User: A lysine near the end of my target's last helix lies against the long CDR3 loop of a nanobody. The target is a bacterial acyl-CoA thioesterase.

Target sequence: MGIVYHANYLKWLEIGRTELLREMGIVYVELEATGYNLPLTEVCCHYLAPARYDDFILVETGIDYLKRASIKFNYTIWDEKKEKALVEGYSIHAFTNNKGKMVRAPKEVVEKIKEYM

Starting nanobody: QVQLVESGGGSVQAGGSLRLSCAASGRTEEIYRTAWFRQAPGKERENVAVIKLRDGSTYYAESVKGRFTISRDNAKNTVYLQMNSLKPEDTAVYYCAALLGFDSDDDDYEIRTYWGQGTQVTVSS

Here is the predicted structure of the unmutated complex.
Amino acid sequence: MGIVYHANYLKWLEIGRTELLREMGIVYVELEATGYNLPLTEVCCHYLAPARYDDFILVETGIDYLKRASIKFNYTIWDEKKEKALVEGYSIHAFTNNKGKMVRAPKEVVEKIKEYM
Amino acid sequence: QVQLVESGGGSVQAGGSLRLSCAASGRTEEIYRTAWFRQAPGKERENVAVIKLRDGSTYYAESVKGRFTISRDNAKNTVYLQMNSLKPEDTAVYYCAALLGFDSDDDDYEIRTYWGQGTQVTVSS
């Protein structure tokens, strides 16, 4: 499948990073409630092999880097048995306030990410 | 930037030994810790051993405790993994990873892990 066909891959990446952050104790809704947002600034998908029909897939998500006001996630989408990489990619996000201005990542968030890394 | 080159992989009979090397080049003074990971087919990547470069403290996965030893040679910017009493279950691609920037006091920090390309270890019965 090509990137043109599938906002579904972007949704799968979003699910992956949301689950990863939750494992660290970082919940998007709670972050937003305290006045912080994590908007996407860049995303890239490299299609390595076609995804087949409605087979199950696995999304593997990690962190490439954490900077003062941004974070980069990496992704691999695998077939069900994790034998063939179908897609690899990354996304970069900025920390912003409710007015869309870039701000430092909150210290509590940084500490949680560092514990994971 | 840091580049990591693994070496020392190969095939060995069960019960044998291998020593893996991870040579680092570039901004090696910024490395906070170096780790070995492994990945067997169909399995998730597993942290095998870690050494923190400031104090030399180490960590080992339970599956390798007592058999594997991580060590370093600062003069060569090289971290080693001595693997003894090898088992078929140890068969995997072994990766070296270095974490930089973790303990930076600078407000403009960048915390990042660099990975080597991996080296194959095969242990036959």
């Amino acid at each position: 499948m090509g990137i043109v066909y599938h906002a579904n891959y972007l949704k799968w990446l979003e699910i992956g990073r949301t689950e990863l952050l939750r494992e660290m104790g970082i919940v998007y809704v709670e972050l937003e409630a305290t006045g912080y947002n994590l908007p996407l600034t860049e995303v890239c998908c490299h299609y390595l092999a076609p995804a087949r029909y409605d087979d199950f897939i696995l999304v593997e998500t990690g962190i490439d880097y954490l900077k003062r006001a941004s974070i980069k996630f990496n992704y691999t989408i695998w077939d069900e048995k994790k034998e063939k990489a179908l897609v690899e990619g990354y996304s970069i996000h900025a920390f912003t306030n409710n007015k869309g201005k870039m701000v430092r990542a909150p210290k509590e968030v940084v500490e949680k990410i560092k514990e994971y890394m | 930037q840091v580049q990591l080159v693994e070496s020392g992989g190969g095939s060995v009979q069960a019960g044998g030994s291998l020593r893996l090397s991870c040579a680092a080049s570039g901004r090696t003074e910024e490395i906070y810790r170096t780790a070995w990971f492994r990945q067997a087919p169909g399995k998730e990547r597993e942290n095998v051993a870690v050494i923190k470069l400031r104090d030399g403290s180490t960590y080992y996965a339970e599956s390798v405790k007592g058999r594997f030893t991580i060590s370093r040679d600062n003069a060569k910017n090289t971290v080693y993994l001595q693997m003894n009493s090898l088992k078929p279950e140890d068969t995997a691609v072994y990766y070296c990873a270095a974490l930089l920037g973790f303990d930076s006091d600078d407000d403009d920090y960048e915390i990042r892990t660099y990975w080597g390309q991996g080296t194959q270890v095969t242990v036959s019965s």

How do they meet?

Advisor: That lysine is the target's Lys114, touched by the binder's Phe102 and Ile111. CDR3 also runs along the target strand around Leu66. Nothing here is measured: structures and binding effects alike are computed predictions. Numbering is sequential along each chain, not an antibody scheme. Every swap is in the binder, and each step is compared with the template, the best design so far.

User: I'm planning to introduce Thr113Phe. What happens to binding?

Advisor: Predicted binding decreases. Thr113, in CDR3, only grazes the target's Asp64. With phenylalanine the nanobody cannot be placed reliably, so the cause is unclear.

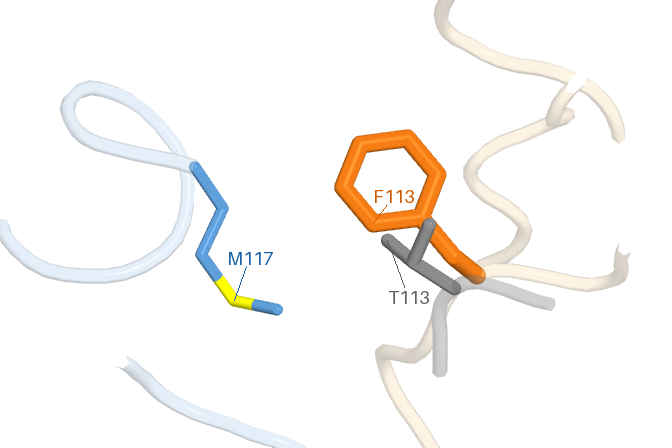
Thr113Phe near target Met117, with the old side chain gray, the new one orange and target residues blue. These views use one predicted model apiece and draw its polar contacts as dashes; the text goes by what most predictions agree on, which may be fewer bonds.

User: Should Asp105Pro with Glu110Leu and Ile111Val be considered a gain-of-binding variant?

Advisor: No, it is predicted to lose binding. In the template's CDR3, Asp105 has no lasting contact, Glu110 rests on the target's Lys67, and Ile111 pairs backbones with the target's Leu66. The variant's pose is uncertain, and no single swap can be blamed.

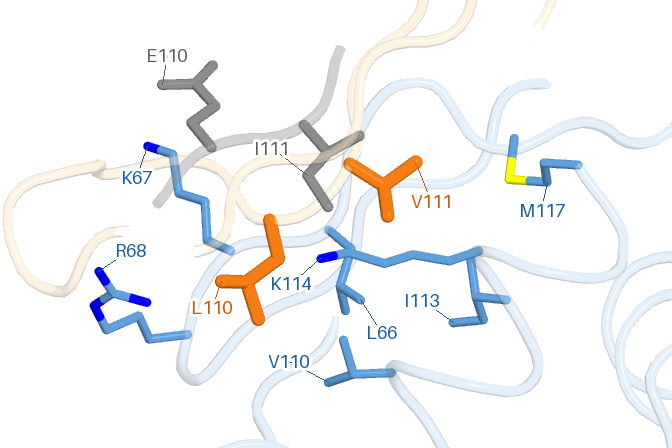
Ile111Val and Glu110Leu near target Leu66, Lys67 and Lys114.

User: What happens to binding in the Thr113Arg variant?

Advisor: It is expected to drop sharply. A long, charged side chain replaces a small one near the target's Asp64, but no dependable pose emerges to support a salt bridge.

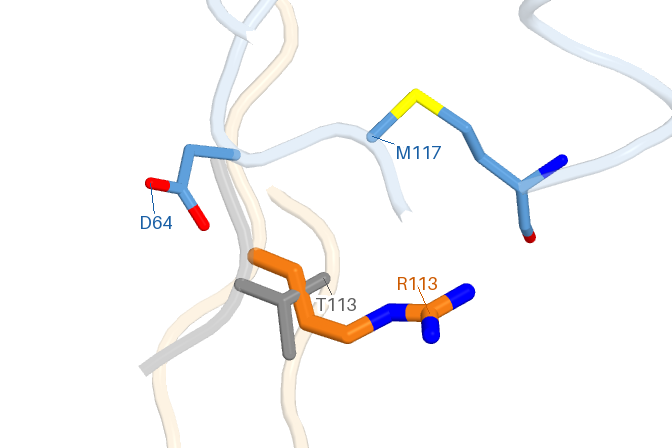
Thr113Arg with target Asp64 and Met117.

User: Suppose I introduce Arg33Tyr, Tyr109His and Thr113Glu. What happens?

Advisor: Predicted binding decreases greatly, and the placement becomes unreliable. Arg33, in CDR1, hydrogen-bonds to the backbone of the target's Met117, while Tyr109 lies against the target's Lys67 and Arg68. Disturbing either could matter, as could the new acid.

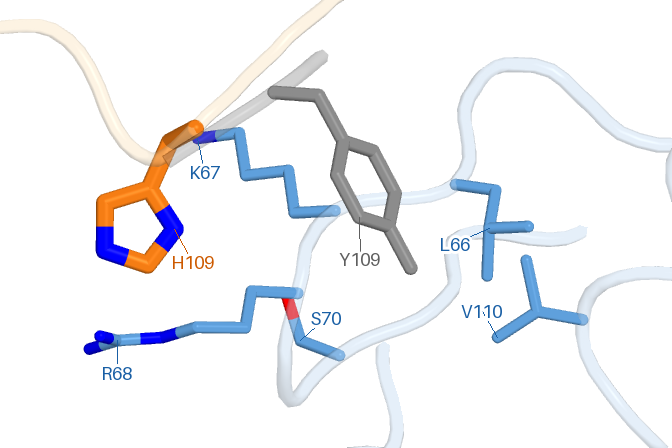
Tyr109His, laid onto the template's pose, near target Lys67 and Arg68.

User: Does Glu110Leu alone count as a gain?

Advisor: No, it loses predicted binding and has no settled pose. Glutamate may suit the target's positive Lys67 better than nonpolar leucine does, although the template shows only packing there.

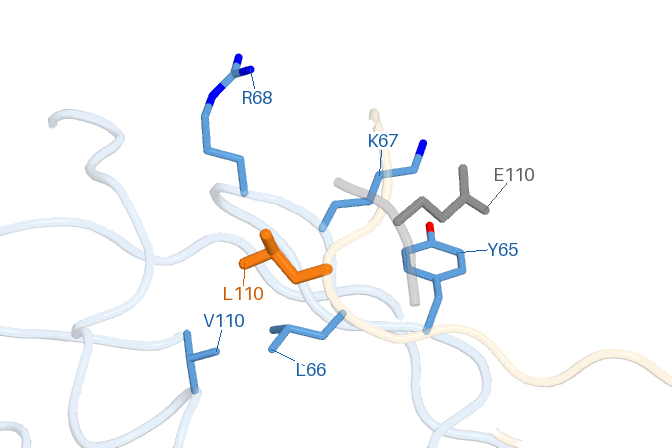
Glu110Leu near target Tyr65 and Lys67.

User: What happens with Tyr109Trp?

Advisor: Modelled binding goes far down. The larger ring may not fit where tyrosine meets the target's Lys67 and Arg68, but there is no trustworthy structure to confirm that.

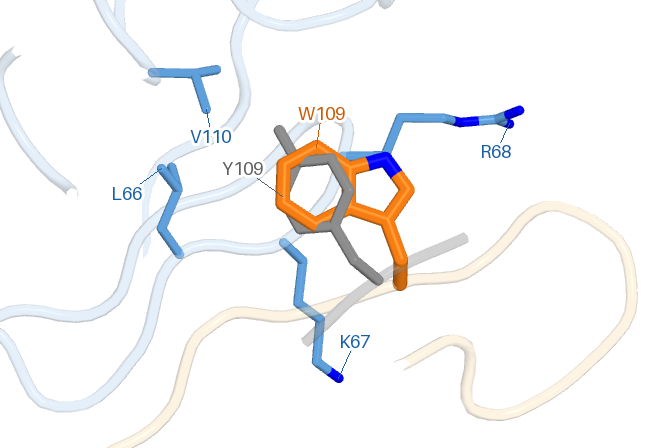
Tyr109Trp near target Lys67, Arg68 and Val110.

User: I'm planning Phe102Met. What happens to binding?

Advisor: Predicted binding increases, and Met102 enters the template. Like phenylalanine, it touches the target's Lys114 and hydrogen-bonds to it through the backbone. A flexible side chain may settle more easily, though these unchanged contacts don't explain the gain. Elsewhere, the binder's framework Glu44 gains a salt bridge to the target's Lys82, while nearing the target's like-charged Glu60.

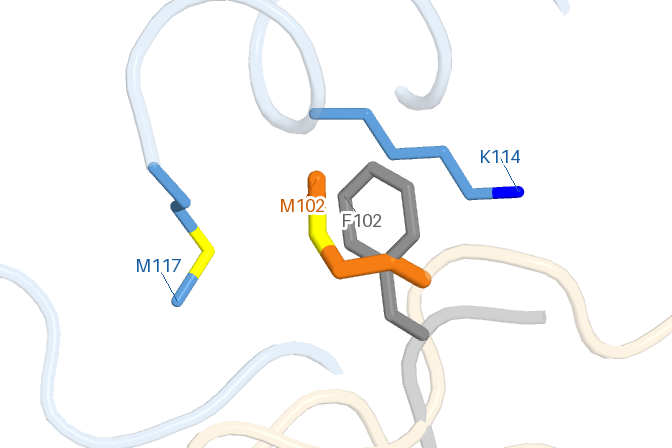
Phe102Met with target Lys114 and Met117.

User: Should Arg33Lys be considered a gain?

Advisor: No, the predicted loss is large, with no clear pose. Lysine keeps the charge but is shorter, so in this template it may miss arginine's hydrogen bond to the target's Met117.

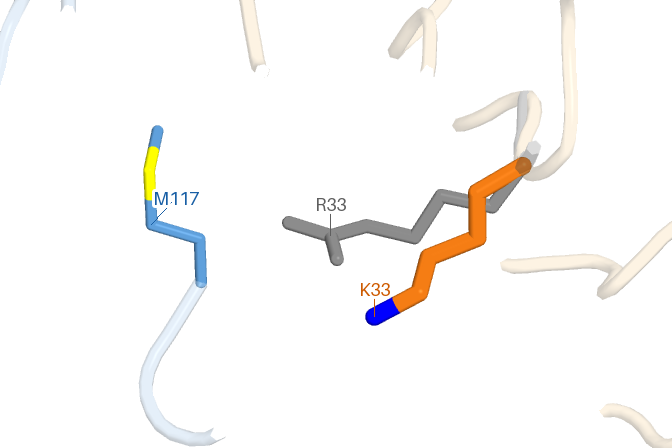
Arg33Lys, laid onto the template's pose, with target Met117.

User: What happens with Glu110Leu now that Met102 is present?

Advisor: Binding is expected to fall steeply. The glutamate against the target's Lys67 is gone and the placement is again doubtful, so Met102 offers no rescue.

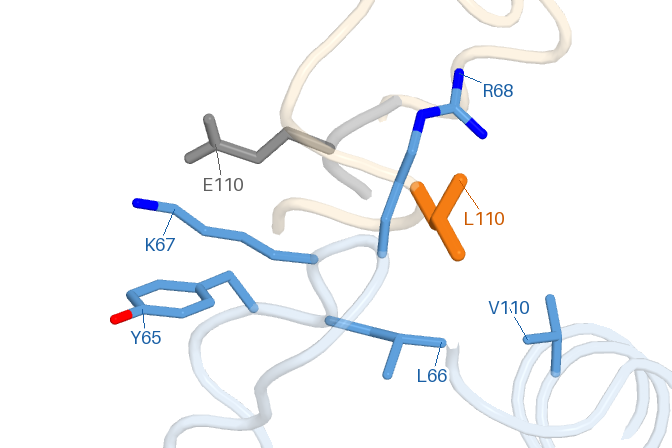
Glu110Leu beside target Tyr65, Lys67 and Arg68.

User: What if I introduce Glu110Leu, Ile111Val and Thr113Arg together?

Advisor: Predicted binding decreases greatly, leaving no credible pose. All three positions line the target strand from Asp64 to Lys67. Glu110Leu is costly enough alone that this says little about its companions.

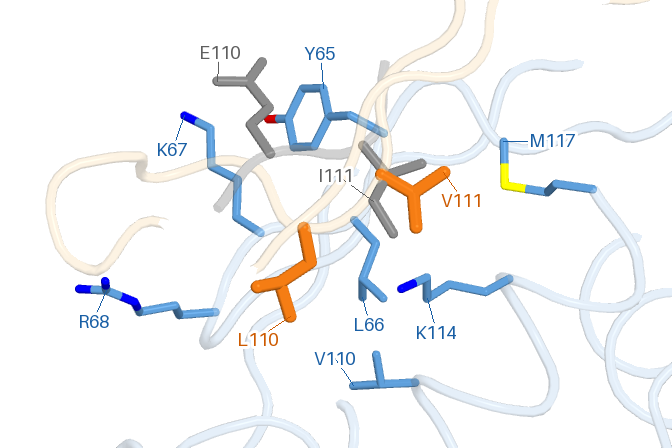
Ile111Val and Glu110Leu with target Leu66, Lys67 and Met117.

User: Is Met102Arg a gain-of-binding variant?

Advisor: No, it is predicted to lose heavily. Methionine lies against the target's Lys114, where arginine would bring positive charges together. Repulsion is only an inference, since the variant's position is unresolved.

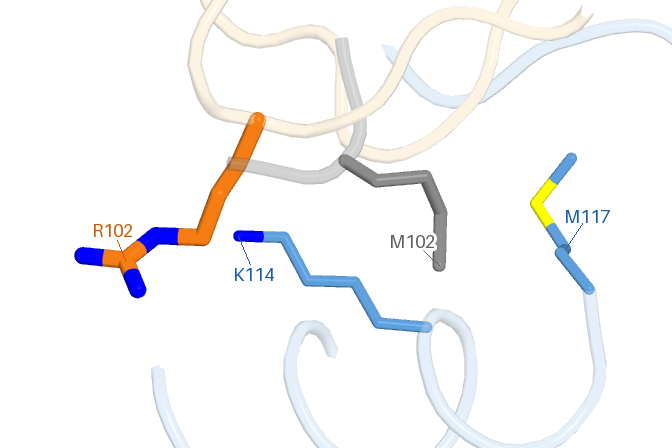
Met102Arg, laid onto the template's pose, with target Lys114 and Met117.

User: What happens with Arg33Lys, Tyr109Asp and Ile111Val?

Advisor: Computed binding goes far down. These swaps alter side chains meeting the target's Met117, Arg68 and Leu66, respectively. No reliable complex emerges, and their effects cannot be separated.

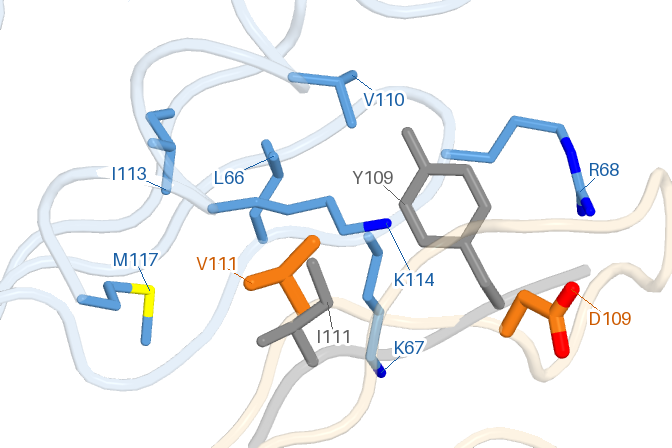
Ile111Val and Tyr109Asp near target Leu66, Arg68 and Lys114.

User: I'm planning Tyr32Asp, Arg33Lys and Thr113Arg. What happens to binding?

Advisor: Predicted binding increases, and all three join the template. The pose shifts. Where Tyr32 in CDR1 has no stable partner, Asp32 forms a salt bridge with the target's Lys114. Lys33 hydrogen-bonds to the backbone of the target's Lys114 and Glu115 instead of Met117. Arg113, unlike threonine, touches the target's Met117 and bonds to its backbone. Positive side chains plausibly suit the exposed carbonyls at this helix end.

The binder's Lys52, in CDR2, also gains a salt bridge to the target's Glu115. Met102 lets go of the target's Lys114, which gains a backbone hydrogen bond with the binder's Gly101 and a salt bridge with its Asp103. Arg33Lys and Thr113Arg each hurt alone, so their value seems to depend on context. Tyr32Asp is not tested alone and cannot take sole credit.

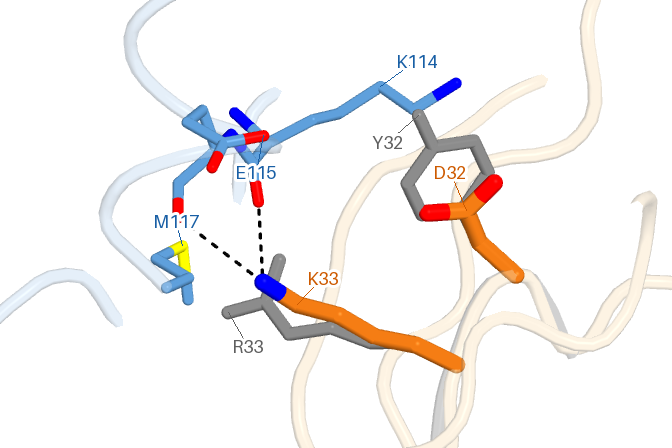
Arg33Lys and Tyr32Asp, with the old binder laid onto the new pose, near target Lys114, Glu115 and Met117.

User: Should Leu99Tyr be considered a gain?

Advisor: No, it loses much predicted binding. Leu99, in CDR3, nestles against the target's Lys114 and Met117. Tyrosine keeps only the latter, adding a hydrogen bond to its backbone. The binder's Asp32 and Lys52 lose their salt bridges, and Lys33 its bond to the target's Lys114, suggesting that the ring crowds this network.

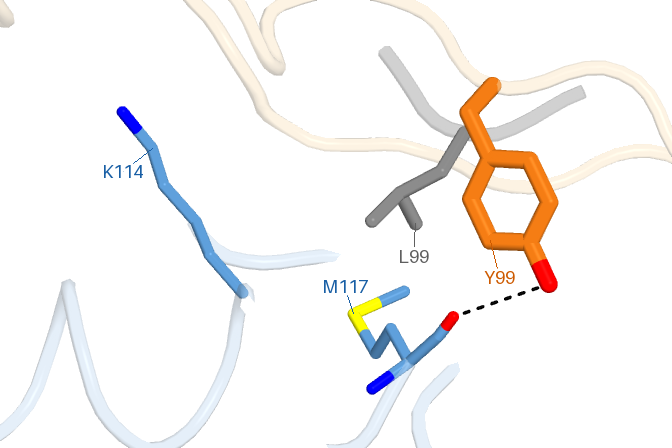
Leu99Tyr with target Lys114 and Met117.

User: What happens in the Asp105Asn variant?

Advisor: Binding is predicted to go down. Asp105 now brushes the target's Arg68 and Arg104, whereas asparagine holds no contact. Removing the charge may cost a loose attraction to these arginines, even though the binder's Arg112 no longer sits close to the target's like-charged Lys67.

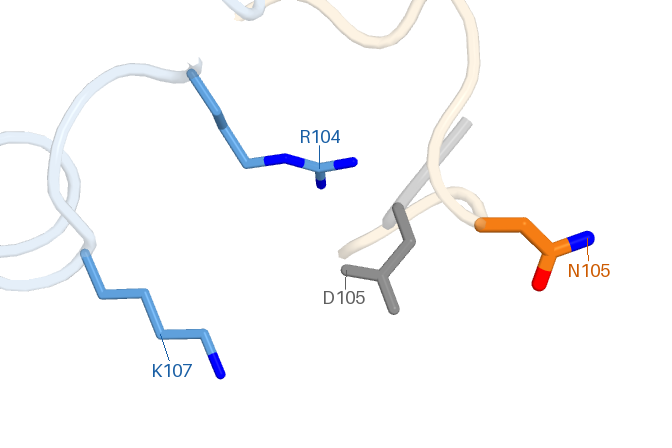
Asp105Asn with target Arg104 and Lys107.

User: Suppose I introduce Ile111Leu. What happens?

Advisor: Predicted binding stays about the same, so the template is unchanged. Leucine keeps the backbone pairing with the target's Leu66 and extends its packing to the target's Ile113 and Met117. Elsewhere, bonds are traded: the binder's Met102 and Ser104 gain hydrogen bonds, Gly101 and Asp103 release the target's Lys114, and Asp107 switches from the target's Arg68 to Arg104. These changes may cancel.

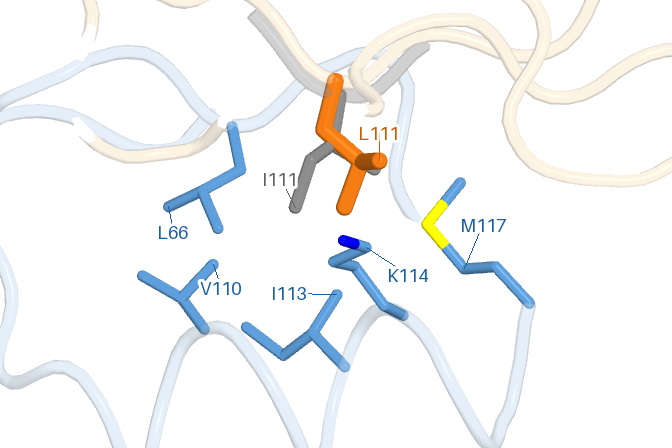
Ile111Leu near target Leu66, Ile113 and Met117.

User: Is Tyr109Arg a gain-of-binding variant?

Advisor: No, modelled binding drops sharply. Tyr109 now only skims the target's Leu66, Lys67, Arg68 and Val110, and arginine finds no steady partner, perhaps repelled by that positive patch. The binder's Asp103 and Asp107 also lose their salt bridges.

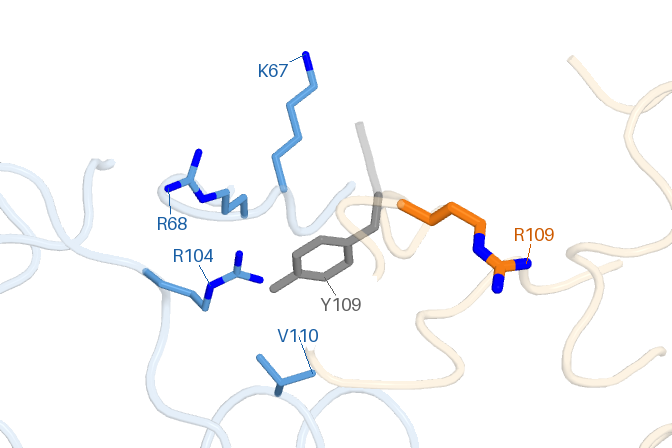
Tyr109Arg near target Lys67, Arg68 and Arg104.

User: What happens with Ile111Val alone?

Advisor: Binding is expected to go up, and Val111 joins the template. It keeps the backbone bond to the target's Leu66 and the packing against Leu66 and Lys114, so the contacts don't explain the gain. Valine is smaller yet still favors a strand shape, which may suit this pose. Its earlier appearances are all mixed with other swaps on older templates.

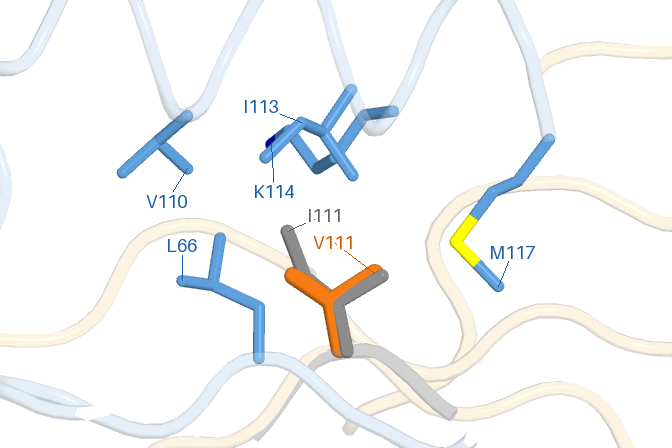
Ile111Val near target Leu66 and Lys114.

User: Which design is best overall?

Advisor: The one carrying Tyr32Asp, Arg33Lys, Phe102Met, Ile111Val and Thr113Arg. It is predicted to bind far better than the start, with a confidently modelled interface.

Final sequence: QVQLVESGGGSVQAGGSLRLSCAASGRTEEIDKTAWFRQAPGKERENVAVIKLRDGSTYYAESVKGRFTISRDNAKNTVYLQMNSLKPEDTAVYYCAALLGMDSDDDDYEVRRYWGQGTQVTVSS

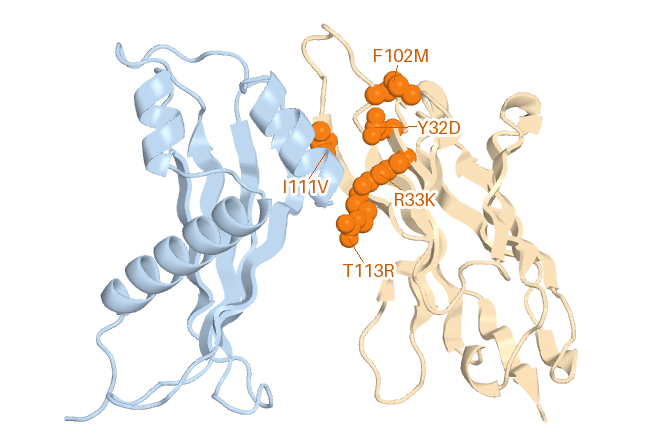
The whole final complex, target pale blue and binder pale orange, with side chains that differ from the start as orange spheres.

User: What does this target want from a binder?

Advisor: The predictions favor surrounding the target's Lys114 with acids at binder positions 32 and 103, the backbone of Gly101, and compact aliphatic packing from Leu99 and Val111. Val111 also pairs backbones with the target's Leu66. Alongside Asp32, the binder's Lys33 and Arg113 hold the backbone at the helix end, while Lys52 meets the target's Glu115. Acids at binder positions 105 and 107 appear to suit the target's arginines.

The predictions also favor keeping the binder's Tyr109, however light its contacts. They argue against a bulky ring at 99, a neutral amide at 105 and, at least in the earlier pose, leucine at 110, arginine at 102, or introducing Lys33 or Arg113 alone.